A minibinder for a PTS EIIA type-2 domain-containing protein

Target sequence: MTSIPVVPVELTNDVLKQKSSIIRLMAQNSQNYLTDVEKFVADVMAHEQEMDTDVLPDIALPHAKSDGVRTPFIAVSKYSDGIIWNNNNKVKLIVMIGAQENADKEHLTIIAKLAANLADDDFIAQLLNSDIQTIAHKVRGIYE

Starting binder sequence: MSIKEKAIKLLAKLKKLAKKTDDPKFIASLFFLGLYGYPENDEEFKELVFDTFNERLSELSPENRKEAKKIFNDYKKN

Folding the sequences together gives this model.
């Protein structure tokens, strides 16, 4: 795969700033890449119960391989005030990854490249100082 | 920088983060992220991740070590 769609998702004031609500909103805004939004949301939430995805500072990486995914994709959201995710960290950047149920190597490659760049403190600082459209552009650039 | 070199840098950062807490779920999750950091079937890289994980586990209480191993192994099976 030479590129991957990256969907910018704005967190407006009317969105409840909780993990499940944000995952649902990001999935709904990514519906062009899904065959079953609710199935994907359930699979991401099940993964969140099994393993923490907010282990890097400021960042949560909710993700799943799911029968509800048509095409692999990334969605991005930002909330400067921070959202309590799984750990005591407040998460400001949420990067959600979806892949097909049978996409083991592809899914790992998507996550690997993303995690390697998100470990770079300068890159994270740039993302956190950018609007969501610019964040999506920069994330998309990882895969180009 | 190659993807493998980036993955090794990620693992080094995860090692530093793992020392901030004795929470077994947090530690297991960090090293799963490290294992994902290089998508190729590279036994040398896998050994590096497991060696780093086991080094950190040896510093934990027996209860936390057991729990971190359990979480890591349960997720790997899924």
């Amino acid at each position: 795969m030479t590129s991957i769609p990256v969907v910018p998702v704005e967190l407006t004031n009317d969105v409840l700033k909780q993990k499940s609500s944000i995952i649902r909103l990001m999935a709904q805004n990514s519906q062009n890449y899904l065959t079953d939004v609710e199935k994907f949301v359930a699979d991401v939430m099940a993964h969140e119960q099994e393993m923490d995805t907010d282990v890097l500072p400021d960042i949560a990486l909710p993700h799943a391989k799911s029968d509800g995914v048509r095409t692999p994709f990334i969605a991005v959201s930002k909330y400067s005030d921070g959202i309590i995710w799984n750990n005591n960290n407040k998460v400001k950047l949420i990067v959600m990854i979806g892949a097909q149920e049978n996409a083991d190597k592809e899914h790992l490659t998507i996550i690997a490249k993303l995690a390697a760049n998100l470990a770079d403190d300068d890159f994270i600082a740039q993302l956190l100082n950018s609007d969501i459209q610019t964040i999506a552009h920069k994330v998309r650039g990882i895969y180009e | 920088m190659s993807i493998k070199e980036k993955a090794i840098k990620l693992l080094a950062k995860l090692k530093k983060l793992a020392k901030k807490t004795d929470d077994p779920k947090f530690i297991a999750s960090l090293f799963f992220l490290g294992l994902y950091g290089y998508p190729e079937n590279d036994e040398e890289f896998k050994e590096l991740v497991f060696d780093t994980f086991n080094e950190r586990l040896s510093e934990l209480s027996p209860e936390n070590r057991k729990e971190a191993k359990k979480i890591f192994n349960d997720y790997k099976k899924n």

The site on this PTS EIIA type-2 domain-containing protein includes a loop carrying Met51, Asp52, Asp54, Val55, Leu56 and Pro57, and a helical stretch from Lys105 to Asp121. The binder lays its first two helices across these features, and its tail lies near the target's His47 and Glu50. However plausible they seem, all structures and binding effects here are computed, not measured.

Each step swaps one or two binder residues in the reference, the best design up to that point, and is judged against it. The starting binder is the first reference.

In the N41F variant, the interaction with the target is predicted to weaken. The binder's Asn41 lies in a loop and has no lasting contact with the target. The variant cannot be placed reliably, so the cost of an aromatic ring here goes unexplained. Asn41 stays.

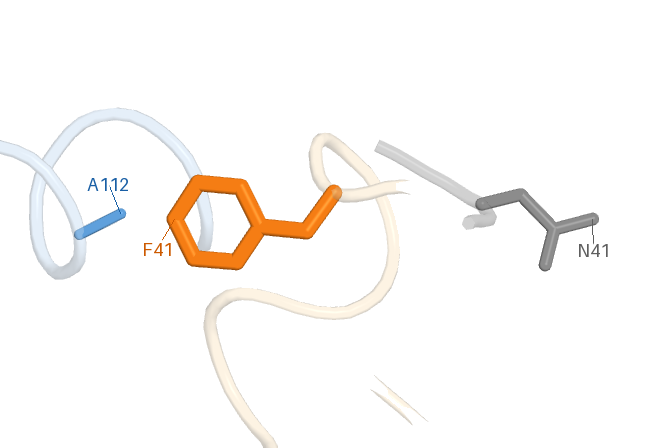
N41F near target Ala112, with the variant laid onto the earlier pose, the old side chain gray, the new one orange and target residues blue. These views use one predicted model apiece and draw its polar contacts as dashes; a bond that most other predictions lack is treated as absent in the text.

When G37N is modeled, the complex is strongly destabilized. Gly37, in the binder's second helix, only grazes the target's Ala112, and with asparagine the binding arrangement becomes uncertain. Glycine lets a helix approach another surface closely, so there may be no room for a side chain. The swap is dropped.

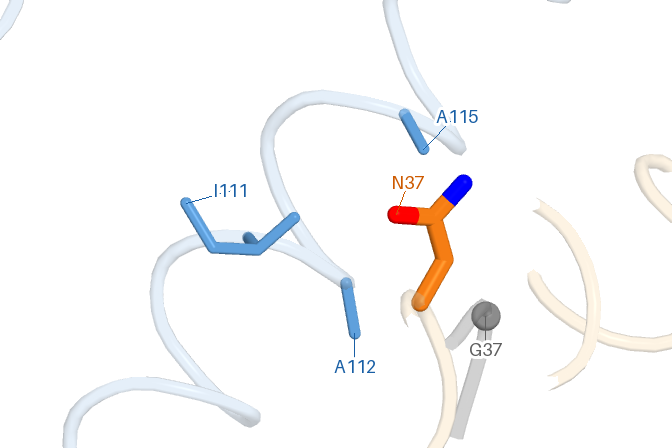
G37N with target Ile111, Ala112 and Ala115.

Following F26A, the target is expected to be bound less well than by the reference. Phe26, also in the second helix, rests against the target's Val55 and Asn87. The alanine variant has no dependable placement, but a methyl group would presumably cover little of that surface. The reference is unchanged.

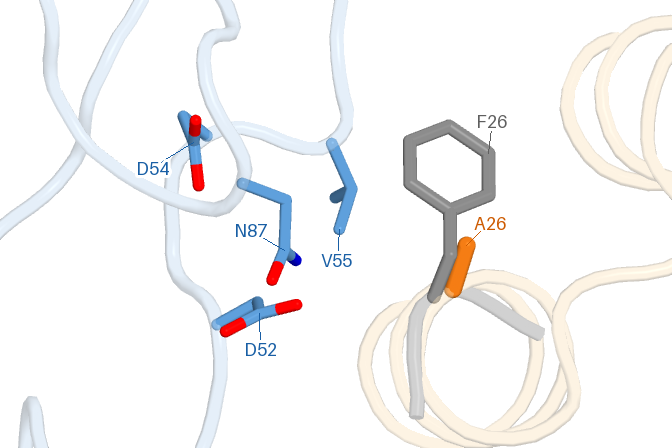
F26A with target Asp52, Asp54, Val55 and Asn87.

In the F26R variant, the predicted interaction is greatly strengthened. Arginine gives up the ring's contact with target Asn87 but still lies against Val55. It also forms salt bridges with Asp52 and Asp54, leans on Asp54 and hydrogen-bonds to its backbone. Elsewhere, the binder's Lys13 settles against target Pro57. A guanidinium group offers positive charge and several hydrogen-bond donors, which probably suit this acidic loop better than a phenyl ring does. This variant becomes the reference.

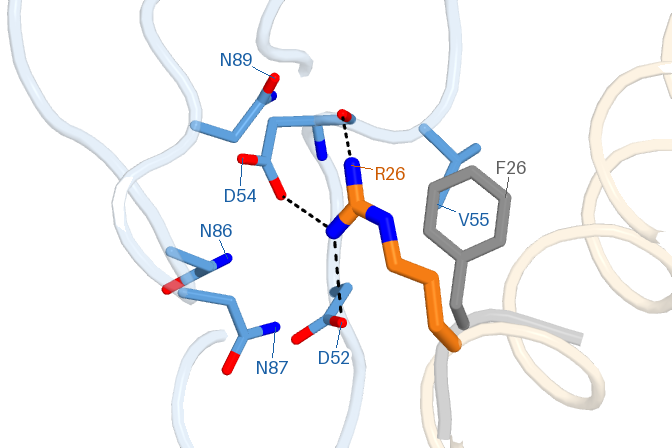
F26R with target Asp52, Asp54, Val55 and Asn87.

Modeling S29T destabilizes the complex severely. The binder's Ser29 sits against target Asp52 and hydrogen-bonds to its backbone. Threonine keeps that bond but presses on Met51 and Val55 instead. Despite some new contacts elsewhere, the binder's Lys13, Arg26 and Leu33 lose their packing on target Pro57, Asp54 and Leu56, respectively. The extra methyl group seems to unsettle a close fit, and serine is retained.

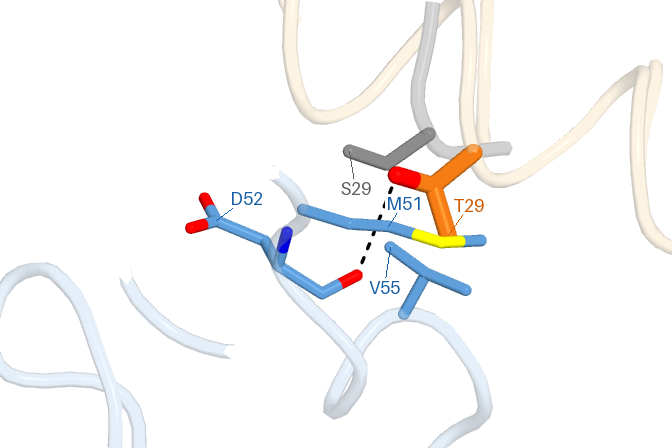
S29T with target Met51, Asp52 and Val55.

After R26H, the target should be bound about as well as by the reference, according to the prediction. Histidine replaces arginine's salt bridges with a hydrogen bond to target Asp52 and stays against Val55, while the binder's Lys25 loses its own salt bridge to Asp52. A well-placed polar group can apparently stand in for a full charge. With nothing gained, Arg26 remains.

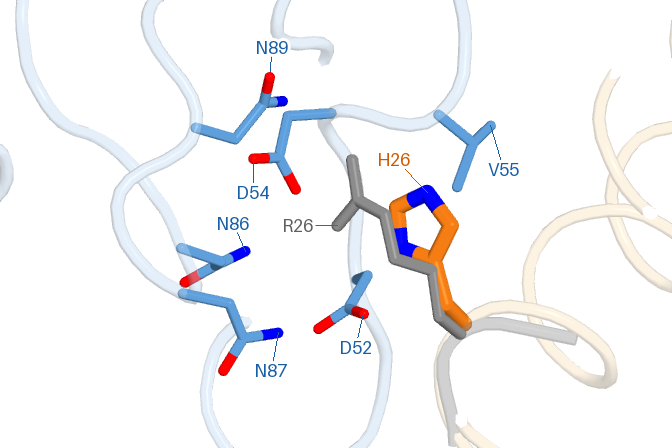
R26H with target Asp52, Asp54 and Val55.

In the variant combining L30V and Y75Q, the computed interaction is preserved. Valine, in the second helix, meets target Val55 as leucine does. In the tail, glutamine trades tyrosine's hydrogen bond and packing with target His47 for a hydrogen bond to Glu50, while still covering Met51. Both swaps keep a nonpolar contact, which may explain the tolerance, though opposing effects could also cancel. Neither is carried forward.

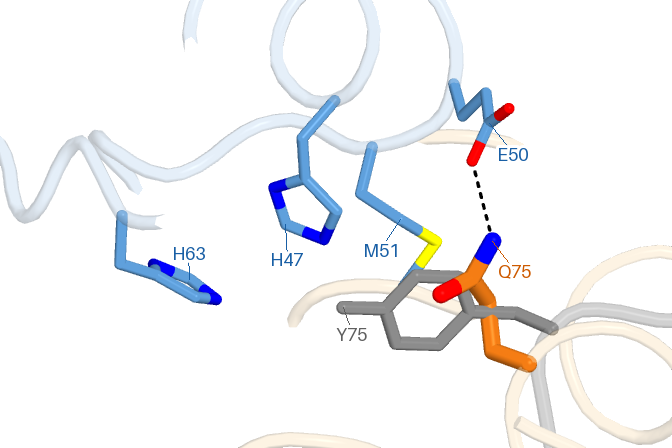
Y75Q with target His47, Glu50 and Met51.

When P39D is modeled, the stability of the complex is essentially unaffected. Pro39, in the loop after the second helix, lies on the target's Thr109 and Ala112, whereas aspartate finds no regular partner. New contacts may compensate: binder Lys6 hydrogen-bonds to target Asn117, Leu10 meets Ala116, and Glu40 meets Lys105. The reference keeps its proline.

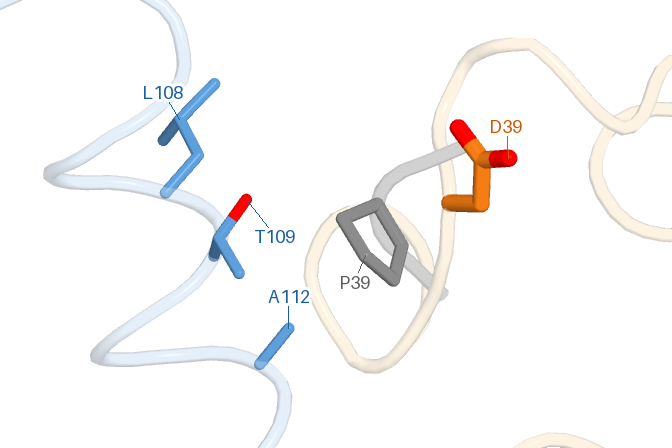
P39D with target Leu108, Thr109 and Ala112.

Following K13L, the target is predicted to be held less firmly. Lys13, in the binder's first helix, lays its stem along target Pro57 and Ala119 and pairs its charge with Asp121. Leucine touches Val55 and Ala119 but cannot form the salt bridge. The binder shifts, and its Leu17 leaves Pro57. Lysine's combination of a nonpolar stem and a charged tip likely helps fix this helix in place, and it is kept.

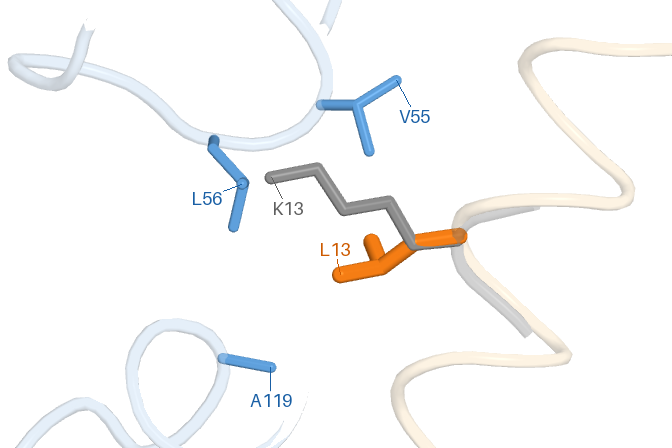
K13L with target Val55, Leu56 and Ala119, the old binder laid onto the new pose.

In the F32Y variant, the modeled interaction holds steady. Either ring, projecting from the second helix, lies against target Met51, a common pairing of an aromatic face with methionine. The added hydroxyl finds no partner on the target, and a new salt bridge from binder Glu40 to target Lys105 brings no clear benefit. Phe32 stays.

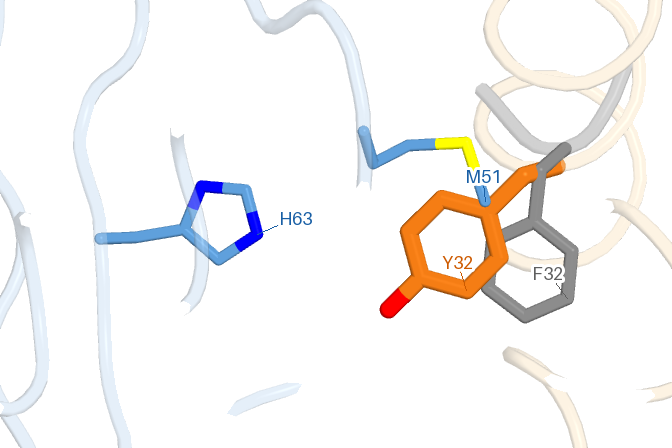
F32Y with target Met51 and His63.

When R26L and P39E are modeled together, the complex is heavily destabilized. Leucine only brushes target Asp52 and Val55, forfeiting arginine's salt bridges and backbone hydrogen bond. Glutamate has no persistent contact where proline meets Thr109 and Ala112. Since aspartate is tolerated at position 39, suspicion falls on position 26, but the paired swaps cannot establish that. Both are set aside.

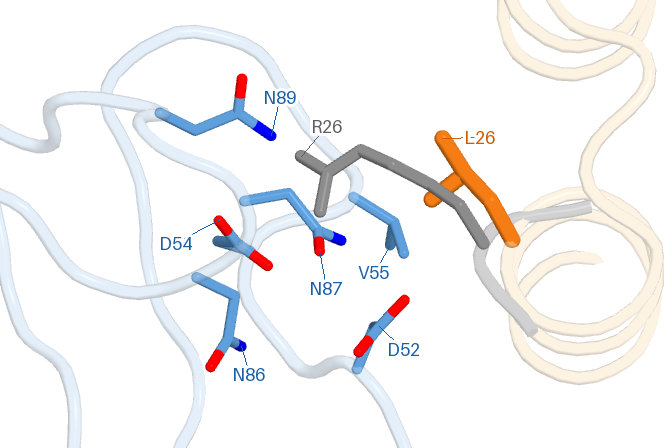
R26L with target Asp52, Asp54 and Val55.

With R26K, the target is expected to be bound more weakly than by the reference. Lysine keeps the positive charge, yet it scarcely reaches target Asp52 and Val55, and the links to Asp54 disappear. Together with the histidine result, this suggests that actually hydrogen-bonding to the acidic loop matters more than carrying a charge near it. Arginine stays in place.

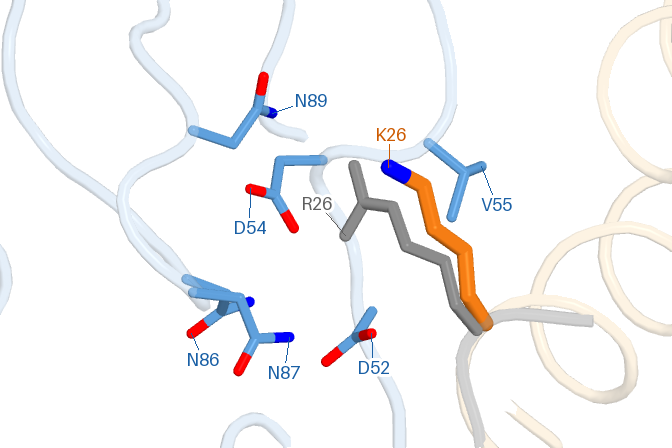
R26K with target Asp52, Asp54 and Val55.

In the K25S variant, the predicted interaction is much weaker. Lys25, early in the second helix, hydrogen-bonds to the backbone of target Gln49, lies along Met51 and forms a salt bridge with Asp52. Serine manages only a hydrogen bond to the Asp52 backbone, and the binder's Arg26 and Ser29 also lose packing. A short, neutral side chain seems unable to do lysine's several jobs, so the reference stands.

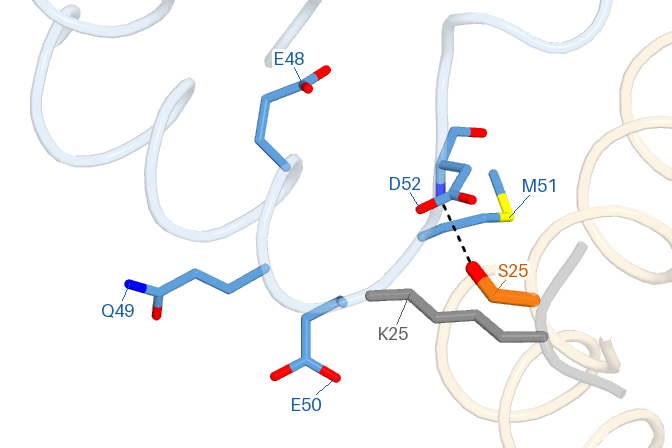
K25S with target Gln49, Met51 and Asp52.

When Y75I is modeled, the complex is stabilized. Isoleucine keeps tyrosine's contact with target Met51 but releases His47, against which the binder's terminal Asn78 now rests. Tyrosine's hydrogen bond thus appears dispensable, as the glutamine variant also suggests. A compact hydrophobic group may let the tail settle more comfortably. This design is the new reference.

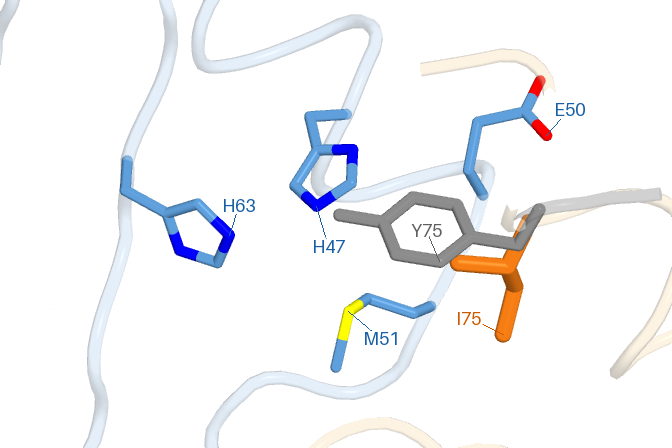
Y75I with target His47, Glu50 and Met51.

Following I3E and L30M together, the target is predicted to be bound better than by the reference. Position 3, in the first helix, only skims target Lys113 with either side chain, and methionine covers Val55 as leucine does. Binder Leu10 gains target Leu56, while Arg26 leaves Val55 and Pro39 leaves Thr109. Methionine's flexibility or glutamate's long-range attraction to lysine could help, but the contacts do not decide between them. Both swaps pass into the reference.

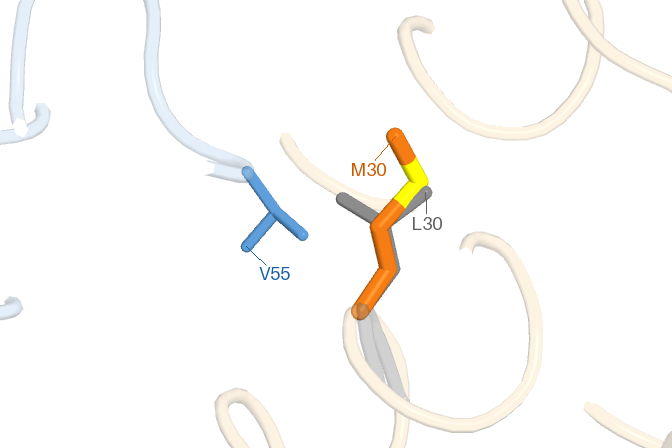
L30M with target Val55.

In the P39Y variant, the computed interaction is weakened. Proline now sits on target Leu108 and Ala112, whereas tyrosine makes only glancing contact with Thr109 and Ala112. The salt bridge from binder Glu40 to target Lys105 is lost, as are tail contacts with His47 and Lys65. The large ring may fit this spot poorly, and proline is retained.

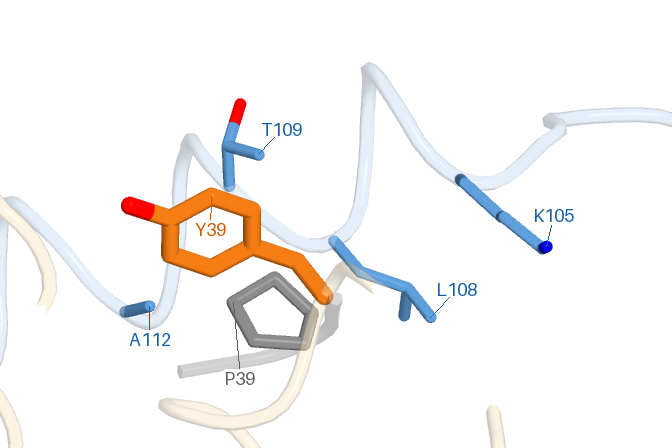
P39Y with target Lys105, Leu108, Thr109 and Ala112.

Modeling F32L with P39I destabilizes the complex. Leucine still meets target Met51, and isoleucine lies on Leu108 and Thr109 in place of proline's Leu108 and Ala112. Some packing is gained elsewhere, but binder Glu40 again loses target Lys105, and the tail loses backbone hydrogen bonds to Glu50 and Lys65. Removing the aromatic ring, altering the loop, or both could be responsible. Neither swap is adopted.

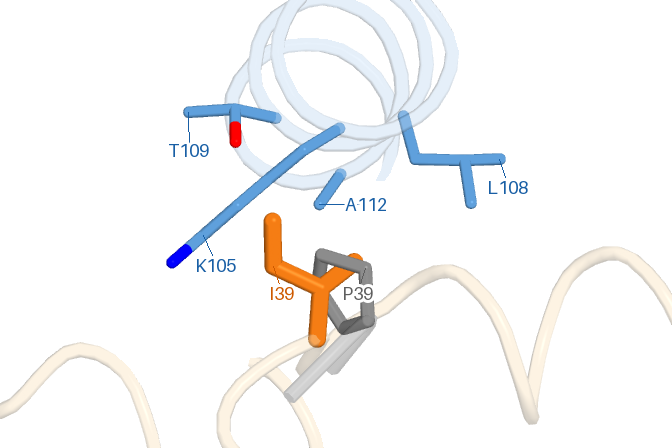
P39I with target Lys105, Leu108, Thr109 and Ala112.

The best design overall carries I3E, F26R, L30M and Y75I. It is predicted to bind far better than the starting binder, with a confidently modeled interface.

Final binder sequence: MSEKEKAIKLLAKLKKLAKKTDDPKRIASMFFLGLYGYPENDEEFKELVFDTFNERLSELSPENRKEAKKIFNDIKKN

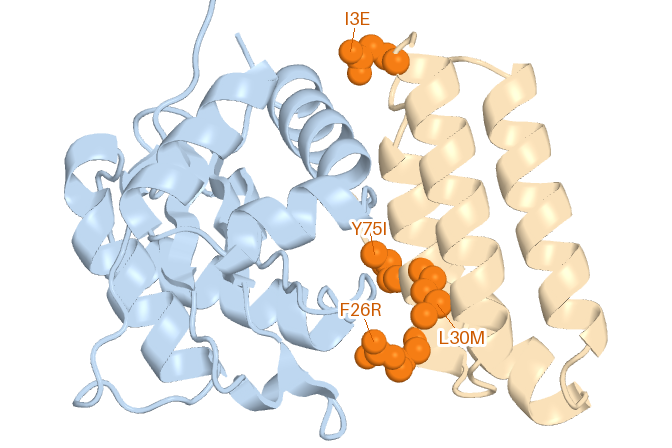
The final complex, with the target pale blue, the binder pale orange and side chains that differ from the start as orange spheres.

The predictions favor, above all, a precise polar fit to the target's acidic loop. Binder position 25 suits a lysine spanning Gln49 to Asp52, and position 29 a small serine against the Asp52 backbone. Position 26 wants a side chain that hydrogen-bonds to the loop, with arginine and histidine comparable and lysine, phenylalanine and alanine less suitable. Lys13 supplies a further charge pair with target Asp121.

Around these, the modeled interface favors nonpolar cover: an aromatic ring at binder position 32 and isoleucine at 75 for target Met51, and an aliphatic side chain at 30 for Val55, with methionine favored in company with Glu3. The binder's Leu10, Leu17, Leu33 and Tyr36 also pack against the target, though their importance is untested. The predictions argue against enlarging the binder's Ser29 or Gly37, removing the charge of Lys13 or Lys25, and placing large aromatic rings at loop positions 39 and 41.